User: The target is an ANTAR domain-containing protein from Rhodococcus.
Target sequence: MTIEAHRDTRATRHLSALDAAIQILITARGSSYSADQAFDELLDSSMRHQVDVGDLAEALADLADGMHPDADDHRRARDVATREWGALLPGDTG
Starting nanobody, numbered sequentially: QVKLQESGGGLVQPGGSLRLSCASSVPVSDLFYEGWYRQAPGKQRELVAGIMINGHIRYADSVKGRFTISRDDAKNTVFLQMNSLTTEDTAVYYCNALHLTDTGLDNYWGQGTQVTVSS

The predicted pose of the binder on its target:
């Protein structure tokens, strides 16, 4: 059992991002919106835009935190997340 | 790389039943998620049923009580049992899977199987 390698892999980051993105959607859409519905929404968005679902989950988490990462390697995922969920999330923090 | 192959589609009369199969090139017990989606002509692809690695199952409202998703680890296959079919169920049905690997959470689709409900 190799614990240390799995804690820091891309797979670990994607799984954490997926959990966060699901929670963000549940919070934003209300108490009757389930984790399953949130997962299906992420997967559907990933399919329609041909963006890796893990990258998309990271982009949604960043959008919800108000972050604008400088790296361009996930620009399409960030653009998709903004288009899909920008209006859903609180864009007015003041 | 995961390969998914759907089978079991065909022509059936209203009120009939079909059983769709999605065979996986990796153990289905290792898939984070496996689901069935369908697309009718001129419509967007929609969820039919899904099963998470932890056994949690979801159905679209339009199929609840009529369709059953199940996973058979010994056969490396996820099934969709479709009962009480109507013409509204006519579509191409796609199997979908998410596989967690060291490189990330990878998304895979089968090629689809046609289901036609017609008298």
């Amino acid at each position: 059992m190799t614990i240390e390698a799995h804690r820091d892999t891309r797979a670990t980051r994607h799984l954490s991002a997926l959990d966060a993105a699901i929670q963000i959607l549940i919070t934003a859409r209300g108490s009757s919106y389930s984790a399953d519905q949130a997962f299906d929404e992420l997967l559907d968005s990933s399919m329609r835009h041909q963006v890796d679902v893990g990258d998309l989950a990271e982009a949604l988490a960043d959008l919800a935190d108000g972050m604008h990462p400088d790296a361009d390697d996930h620009r399409r995922a960030r653009d998709v997340a903004t288009r899909e969920w920008g209006a859903l999330l609180p864009g007015d923090t003041g | 790389q995961v390969k998914l192959q759907e089978s079991g589609g065909g022509l059936v009369q209203p009120g009939g039943s079909l059983r769709l199969s999605c065979a996986s090139s990796v153990p289905v017990s290792d898939l984070f998620y496996e689901g069935w989606y369908r697309q009718a002509p001129g419509k967007q692809r929609e969820l039919v049923a899904g099963i998470m690695i932890n056994g949690h199952i979801r159905y679209a409202d339009s199929v609840k009580g009529r369709f059953t998703i199940s996973r058979d680890d010994a056969k490396n296959t996820v099934f969709l049992q479709m009962n009480s079919l109507t013409t509204e169920d006519t579509a191409v049905y796609y199997c979908n899977a998410l596989h967690l690997t060291d490189t990330g959470l990878d998304n895979y689709w089968g090629q689809g199987t046609q289901v036609t409900v017609s008298s």

Reply: All structures and binding changes here are computational predictions, not measurements.

User: Suppose the nanobody gets Y33L in CDR1. What happens to binding?

Reply: It would probably weaken. Neither the starting design nor this mutant has a reliable pose, so contacts cannot say why. The starting design remains the template.

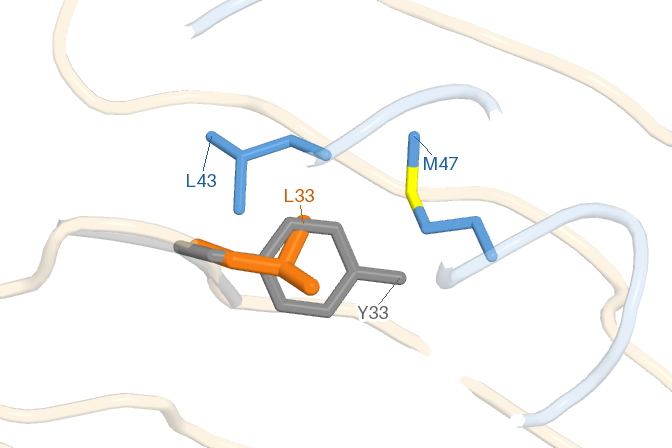
Y33L with target Leu43 and Met47, the old binder overlaid on the new pose; old side chains are gray, new ones orange and target residues blue. Only one of the repeated predictions is pictured each time, with dashes for its possible hydrogen bonds; some don't hold up in repeat predictions, and the text doesn't count them.

User: What is the effect of Y33V?

Reply: Negative, the prediction says. Valine, like leucine, gives up the aromatic ring, but the pose is again too uncertain to interpret.

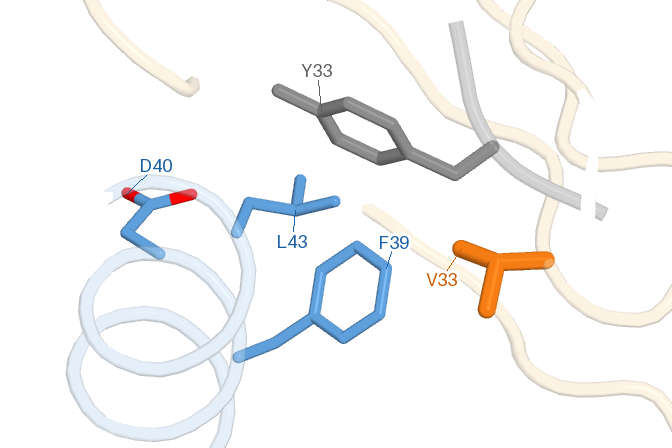
Y33V with target Phe39, Asp40 and Leu43.

User: Does L100R, in CDR3, hold the target more firmly than the template does?

Reply: No, less firmly, as modelled. A hydrophobic side chain becomes charged, with no dependable pose to explain the loss.

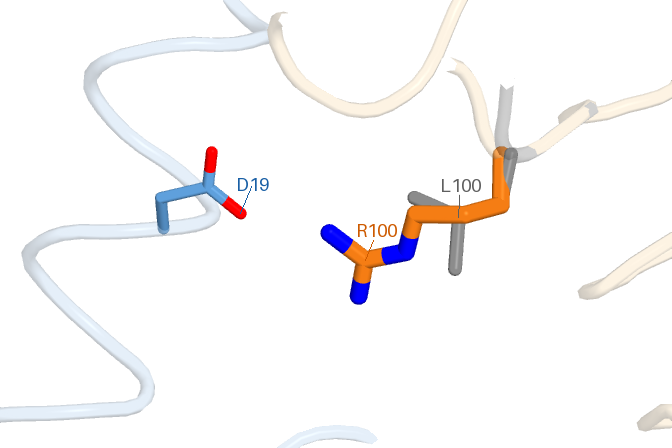
L100R with target Asp19, the old binder overlaid on the new pose.

User: Does D102R, in the same loop, tend to improve or spoil binding?

Reply: It is predicted to spoil it. The charge reverses, but the binder's placement stays unresolved, leaving the cause unknown.

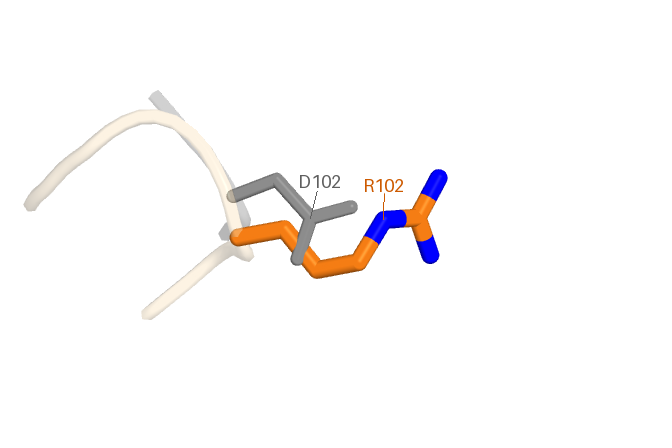
D102R, the old binder overlaid on the new pose, with no target residue close enough to draw.

User: What would happen with T103N, also in CDR3?

Reply: Binding would likely improve. A credible pose emerges, with the backbone of Asn103 hydrogen-bonding to target Arg10. Since the side chain does not make that bond, the benefit may come from loop shape. This mutant becomes the template.

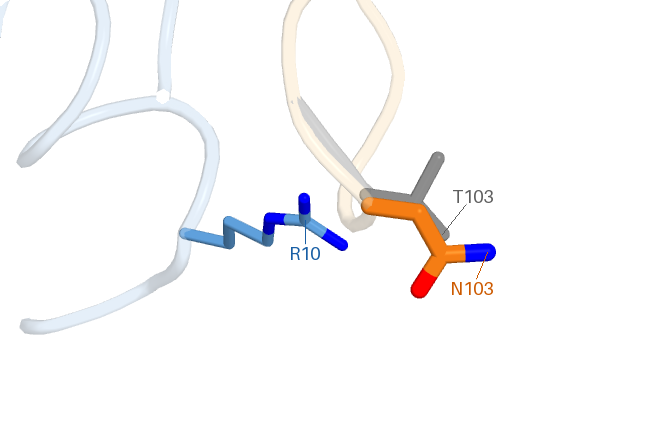
T103N with target Arg10.

User: And the effect of M52Q, in CDR2?

Reply: Strongly positive, by prediction. Met52 only packs against target Phe39. Gln52 keeps that contact and adds hydrogen bonds to the target's Asp40 and the backbone of its Asp36. Binder Asn54 and His56 also gain hydrogen bonds, to Asp36 and Asp40 respectively, though binder Leu98 leaves target Leu43. Glutamine has similar reach to methionine but ends in an amide, which appears to suit this acidic patch. The template now includes M52Q.

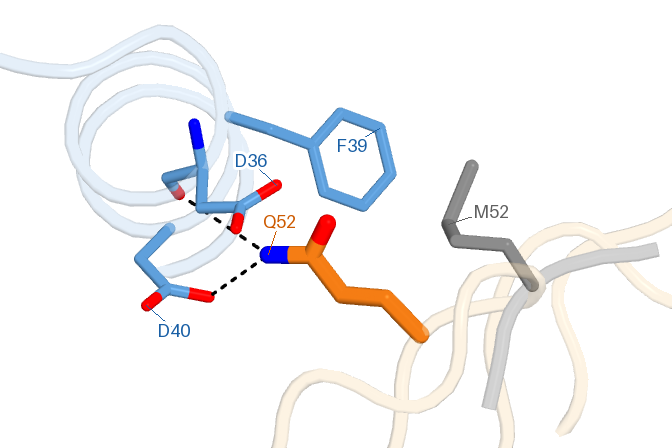
M52Q with target Asp36, Phe39 and Asp40.

User: On this template, does Y33L give a firmer hold?

Reply: No, a much weaker one is expected. Tyr33 rests against target Phe39 and Leu43, and with leucine the reliable pose disappears. The smaller, branched side chain probably cannot replace the broad ring.

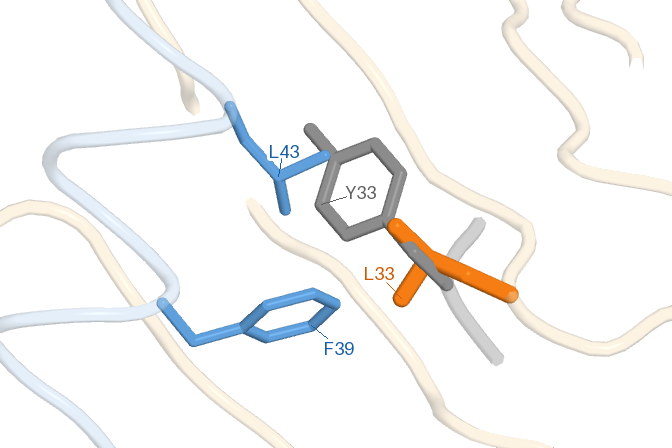
Y33L with target Phe39 and Leu43.

User: Does H56K, in CDR2, help or harm?

Reply: It is predicted to harm binding badly. His56 packs on target Asp36 and hydrogen-bonds to Asp40. Lysine keeps the packing and forms a salt bridge with Asp36, and binder Leu98 regains target Leu43. However, the Asp40 bond goes, along with the hydrogen bonds from binder Gln52 and Asn54. One charge pair seems a poor trade for that network.

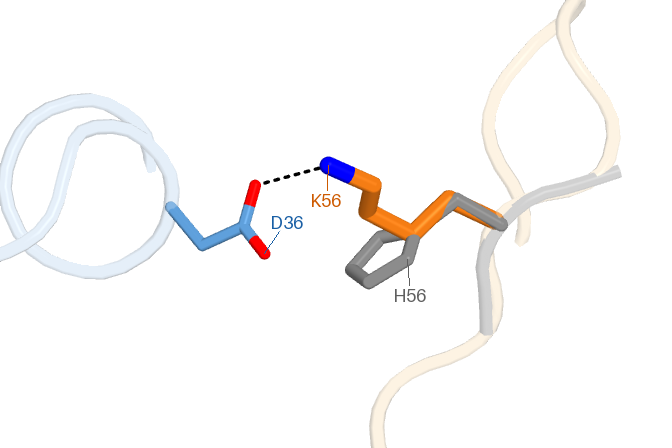
H56K with target Asp36, the old binder overlaid on the new pose.

User: Suppose N103S goes into CDR3. What happens?

Reply: Probably little change at all. Serine makes the same backbone hydrogen bond to target Arg10, so the template keeps Asn103.

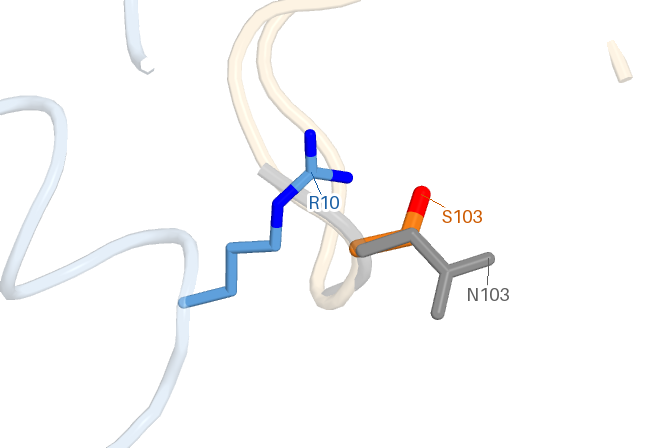
N103S with target Arg10.

User: What is the effect of N107T, further along CDR3?

Reply: Negative, as computed. Asn107 only grazes target Ser46 and Met47, while threonine brushes Asp52 and Val53. Farther away, binder Arg58 gains contact with target Asp36, but binder Gln52 loses both hydrogen bonds and its Phe39 packing. The cost may come from a shift in the binder's seating.

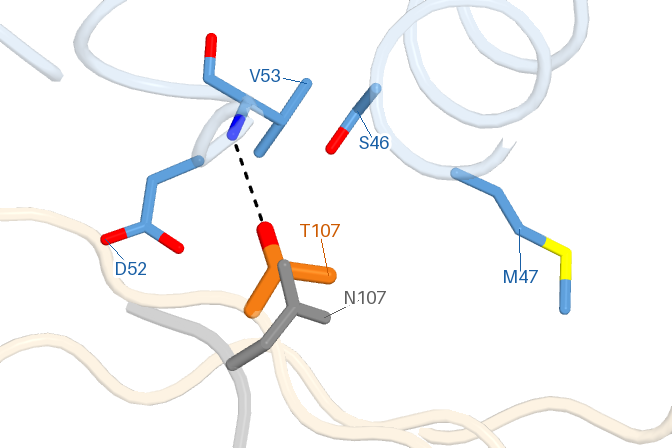
N107T with target Ser46, Met47, Asp52 and Val53.

User: Is the target bound more firmly with G104D, in CDR3?

Reply: No, far less firmly in the prediction. Gly104 lightly touches target Arg10, Ala11 and Hi14, and with aspartate no trustworthy pose remains. There may be no room for a side chain, or the loop may need glycine's flexibility.

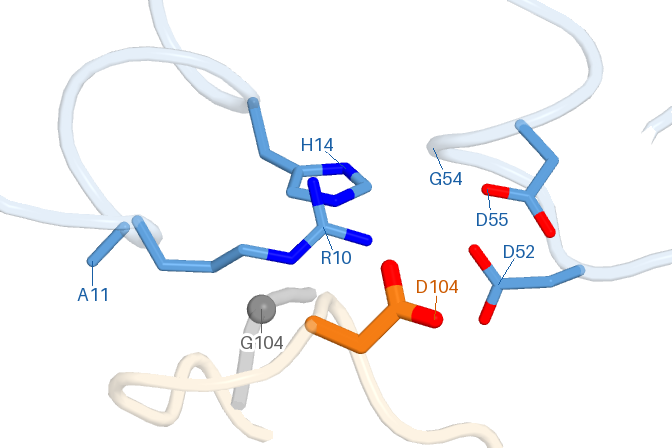
G104D with target Arg10, Ala11, His14 and Asp52.

User: Does Y33F improve or spoil things?

Reply: It spoils predicted binding severely. Phenylalanine still packs against target Phe39 and Leu43, but other contacts rearrange. Binder Tyr37 leaves target Met47, and binder Gln52 loses Phe39 and its bond to the Asp36 backbone. New packing by binder Arg45, Leu47 and Arg58 does not compensate. Tyrosine's hydroxyl seems to matter, although the contacts do not show how.

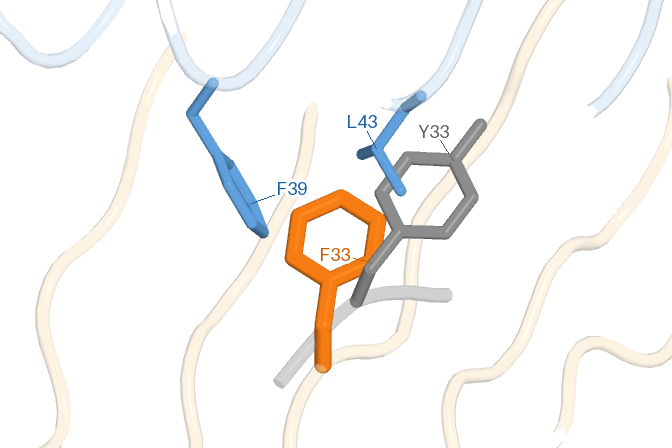
Y33F with target Phe39 and Leu43.

User: What would Q52T do in CDR2?

Reply: Binding would probably weaken sharply. The pose becomes unreliable, plausibly because threonine is too short to reach target Asp36, Phe39 and Asp40 as glutamine does.

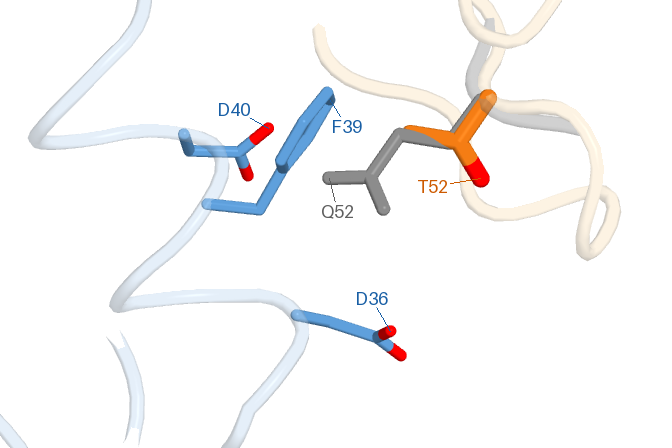
Q52T with target Asp36, Phe39 and Asp40, the mutant overlaid on the template's pose.

User: The effect of R58D, in CDR2?

Reply: Negative, according to the model. Arg58 lies against target Asp40. Aspartate stays in contact but brings two negative charges together, and they likely repel.

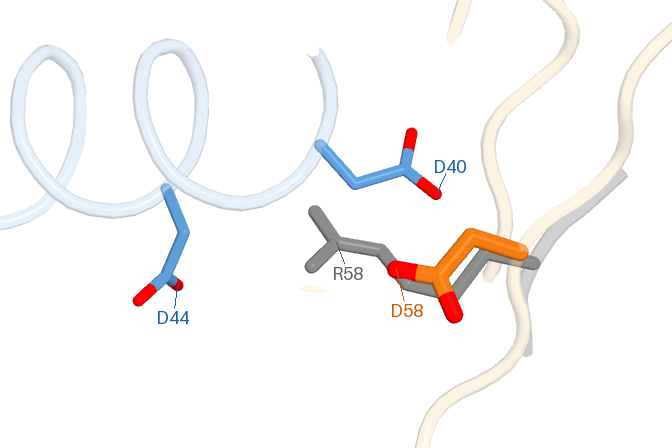
R58D with target Asp40 and Asp44.

User: Does Q52S bind more firmly than the template?

Reply: No, it is expected to bind far less firmly. Serine makes no lasting contact with the target. Binder Asn54 and His56 also lose their hydrogen bonds, while binder Arg58 moves from target Asp40 to Asp36 and binder Leu98 picks up Leu43. As with threonine, polarity without reach seems insufficient.

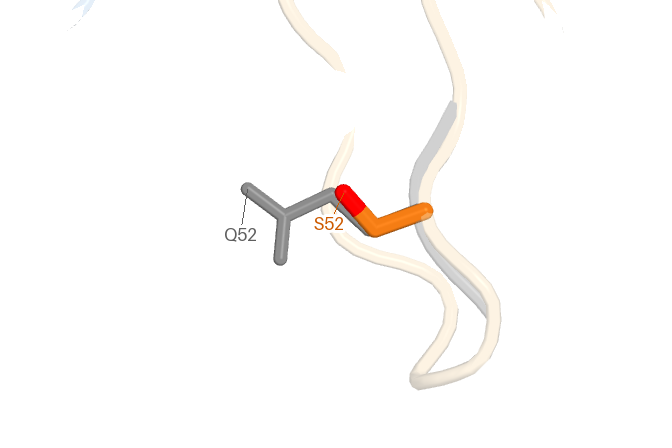
Q52S, the old binder overlaid on the new pose, with no target residue close enough to draw.

User: Does H56Y tend to help or harm?

Reply: It helps, in the prediction. Tyrosine gives up histidine's hydrogen bond to target Asp40 but still packs on Asp36, which binder Gln52 now packs against too. Unlike lysine, it preserves the Gln52 and Asn54 hydrogen bonds, so a ring here may support its neighbors. H56Y joins the template.

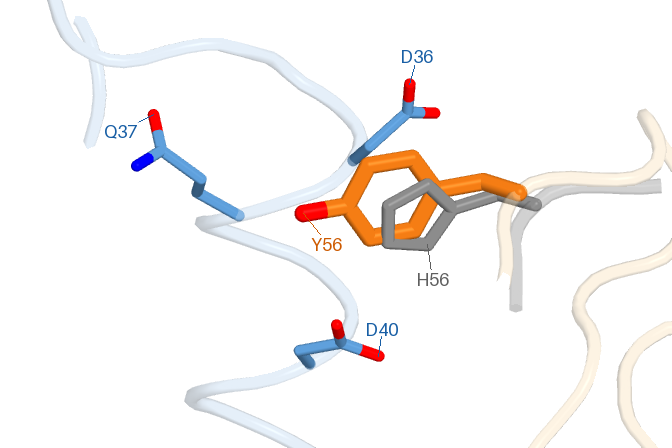
H56Y with target Asp36, Gln37 and Asp40.

User: Suppose N103S is made with Tyr56 in place. What then?

Reply: Again, probably little change. The backbone bond to target Arg10 persists with either side chain, and Asn103 stays.

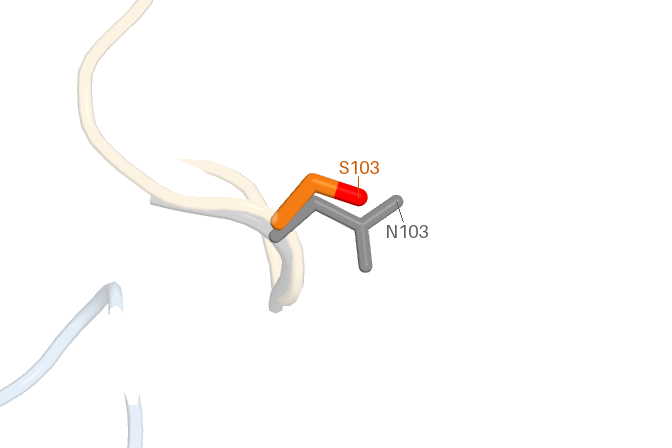
N103S, with no target residue close enough to draw.

User: What is the effect of G104L?

Reply: Strongly negative, as modelled. Leucine packs against target Arg10 and His14, which glycine only skims, and binder Tyr33 gains contact with Phe39. But Arg10 loses its hydrogen bond to binder Asn103 and its salt bridge to binder Asp106, and binder Leu100 leaves target Leu15. The added bulk probably displaces the loop.

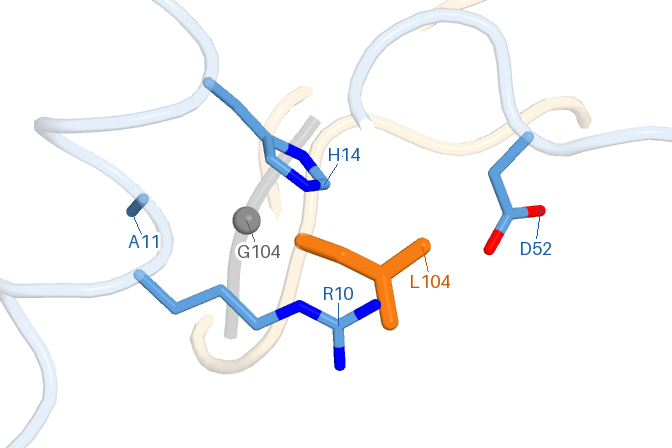
G104L with target Arg10, Ala11, His14 and Asp52.

User: Which design is best overall, and what does this target want?

Reply: The best carries T103N, M52Q and H56Y, with a confidently modelled interface and far better predicted binding than the start.
Final sequence: QVKLQESGGGLVQPGGSLRLSCASSVPVSDLFYEGWYRQAPGKQRELVAGIQINGYIRYADSVKGRFTISRDDAKNTVFLQMNSLTTEDTAVYYCNALHLTDNGLDNYWGQGTQVTVSS

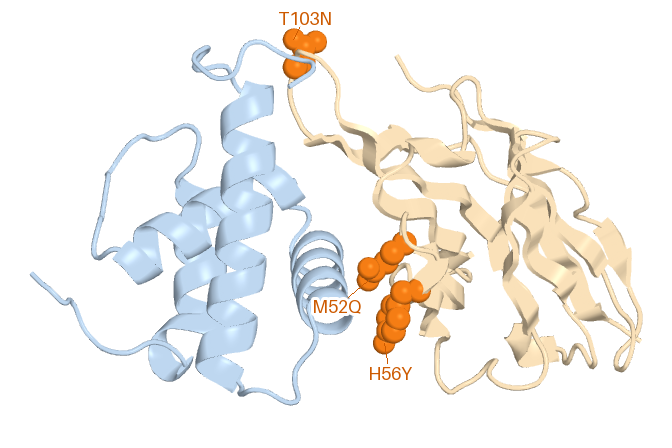
The final complex, target pale blue and binder pale orange, with side chains that differ from the start as orange spheres.

At the target's acidic Asp36 and Asp40, the predictions favor a hydrogen-bonding network from CDR2: a long amide at Gln52, supported by Asn54, a ring at Tyr56, and Arg58, which forms a salt bridge with Asp40 in the final design.

On the target's hydrophobic surface, they favor Tyr33 against Leu43 and Leu100 against Ala11 and Leu15. Other packing, not probed by mutation, comes from binder Phe32 on Leu15 and Leu18, Leu98 on Phe39 and Val53, Leu105 on His14 and Val53, and framework Tyr37 and Trp109 on Met47.

At target Arg10, they favor a CDR3 that offers the backbone of Asn103 or Ser103 and the charge of Asp106, with glycine at 104.

In the binder, they disfavor short side chains at 52, lysine at 56, negative charge at 58, added bulk at 104, threonine at 107, and even phenylalanine in place of Tyr33. A new contact seems worthwhile only if the surrounding hydrogen-bond network survives.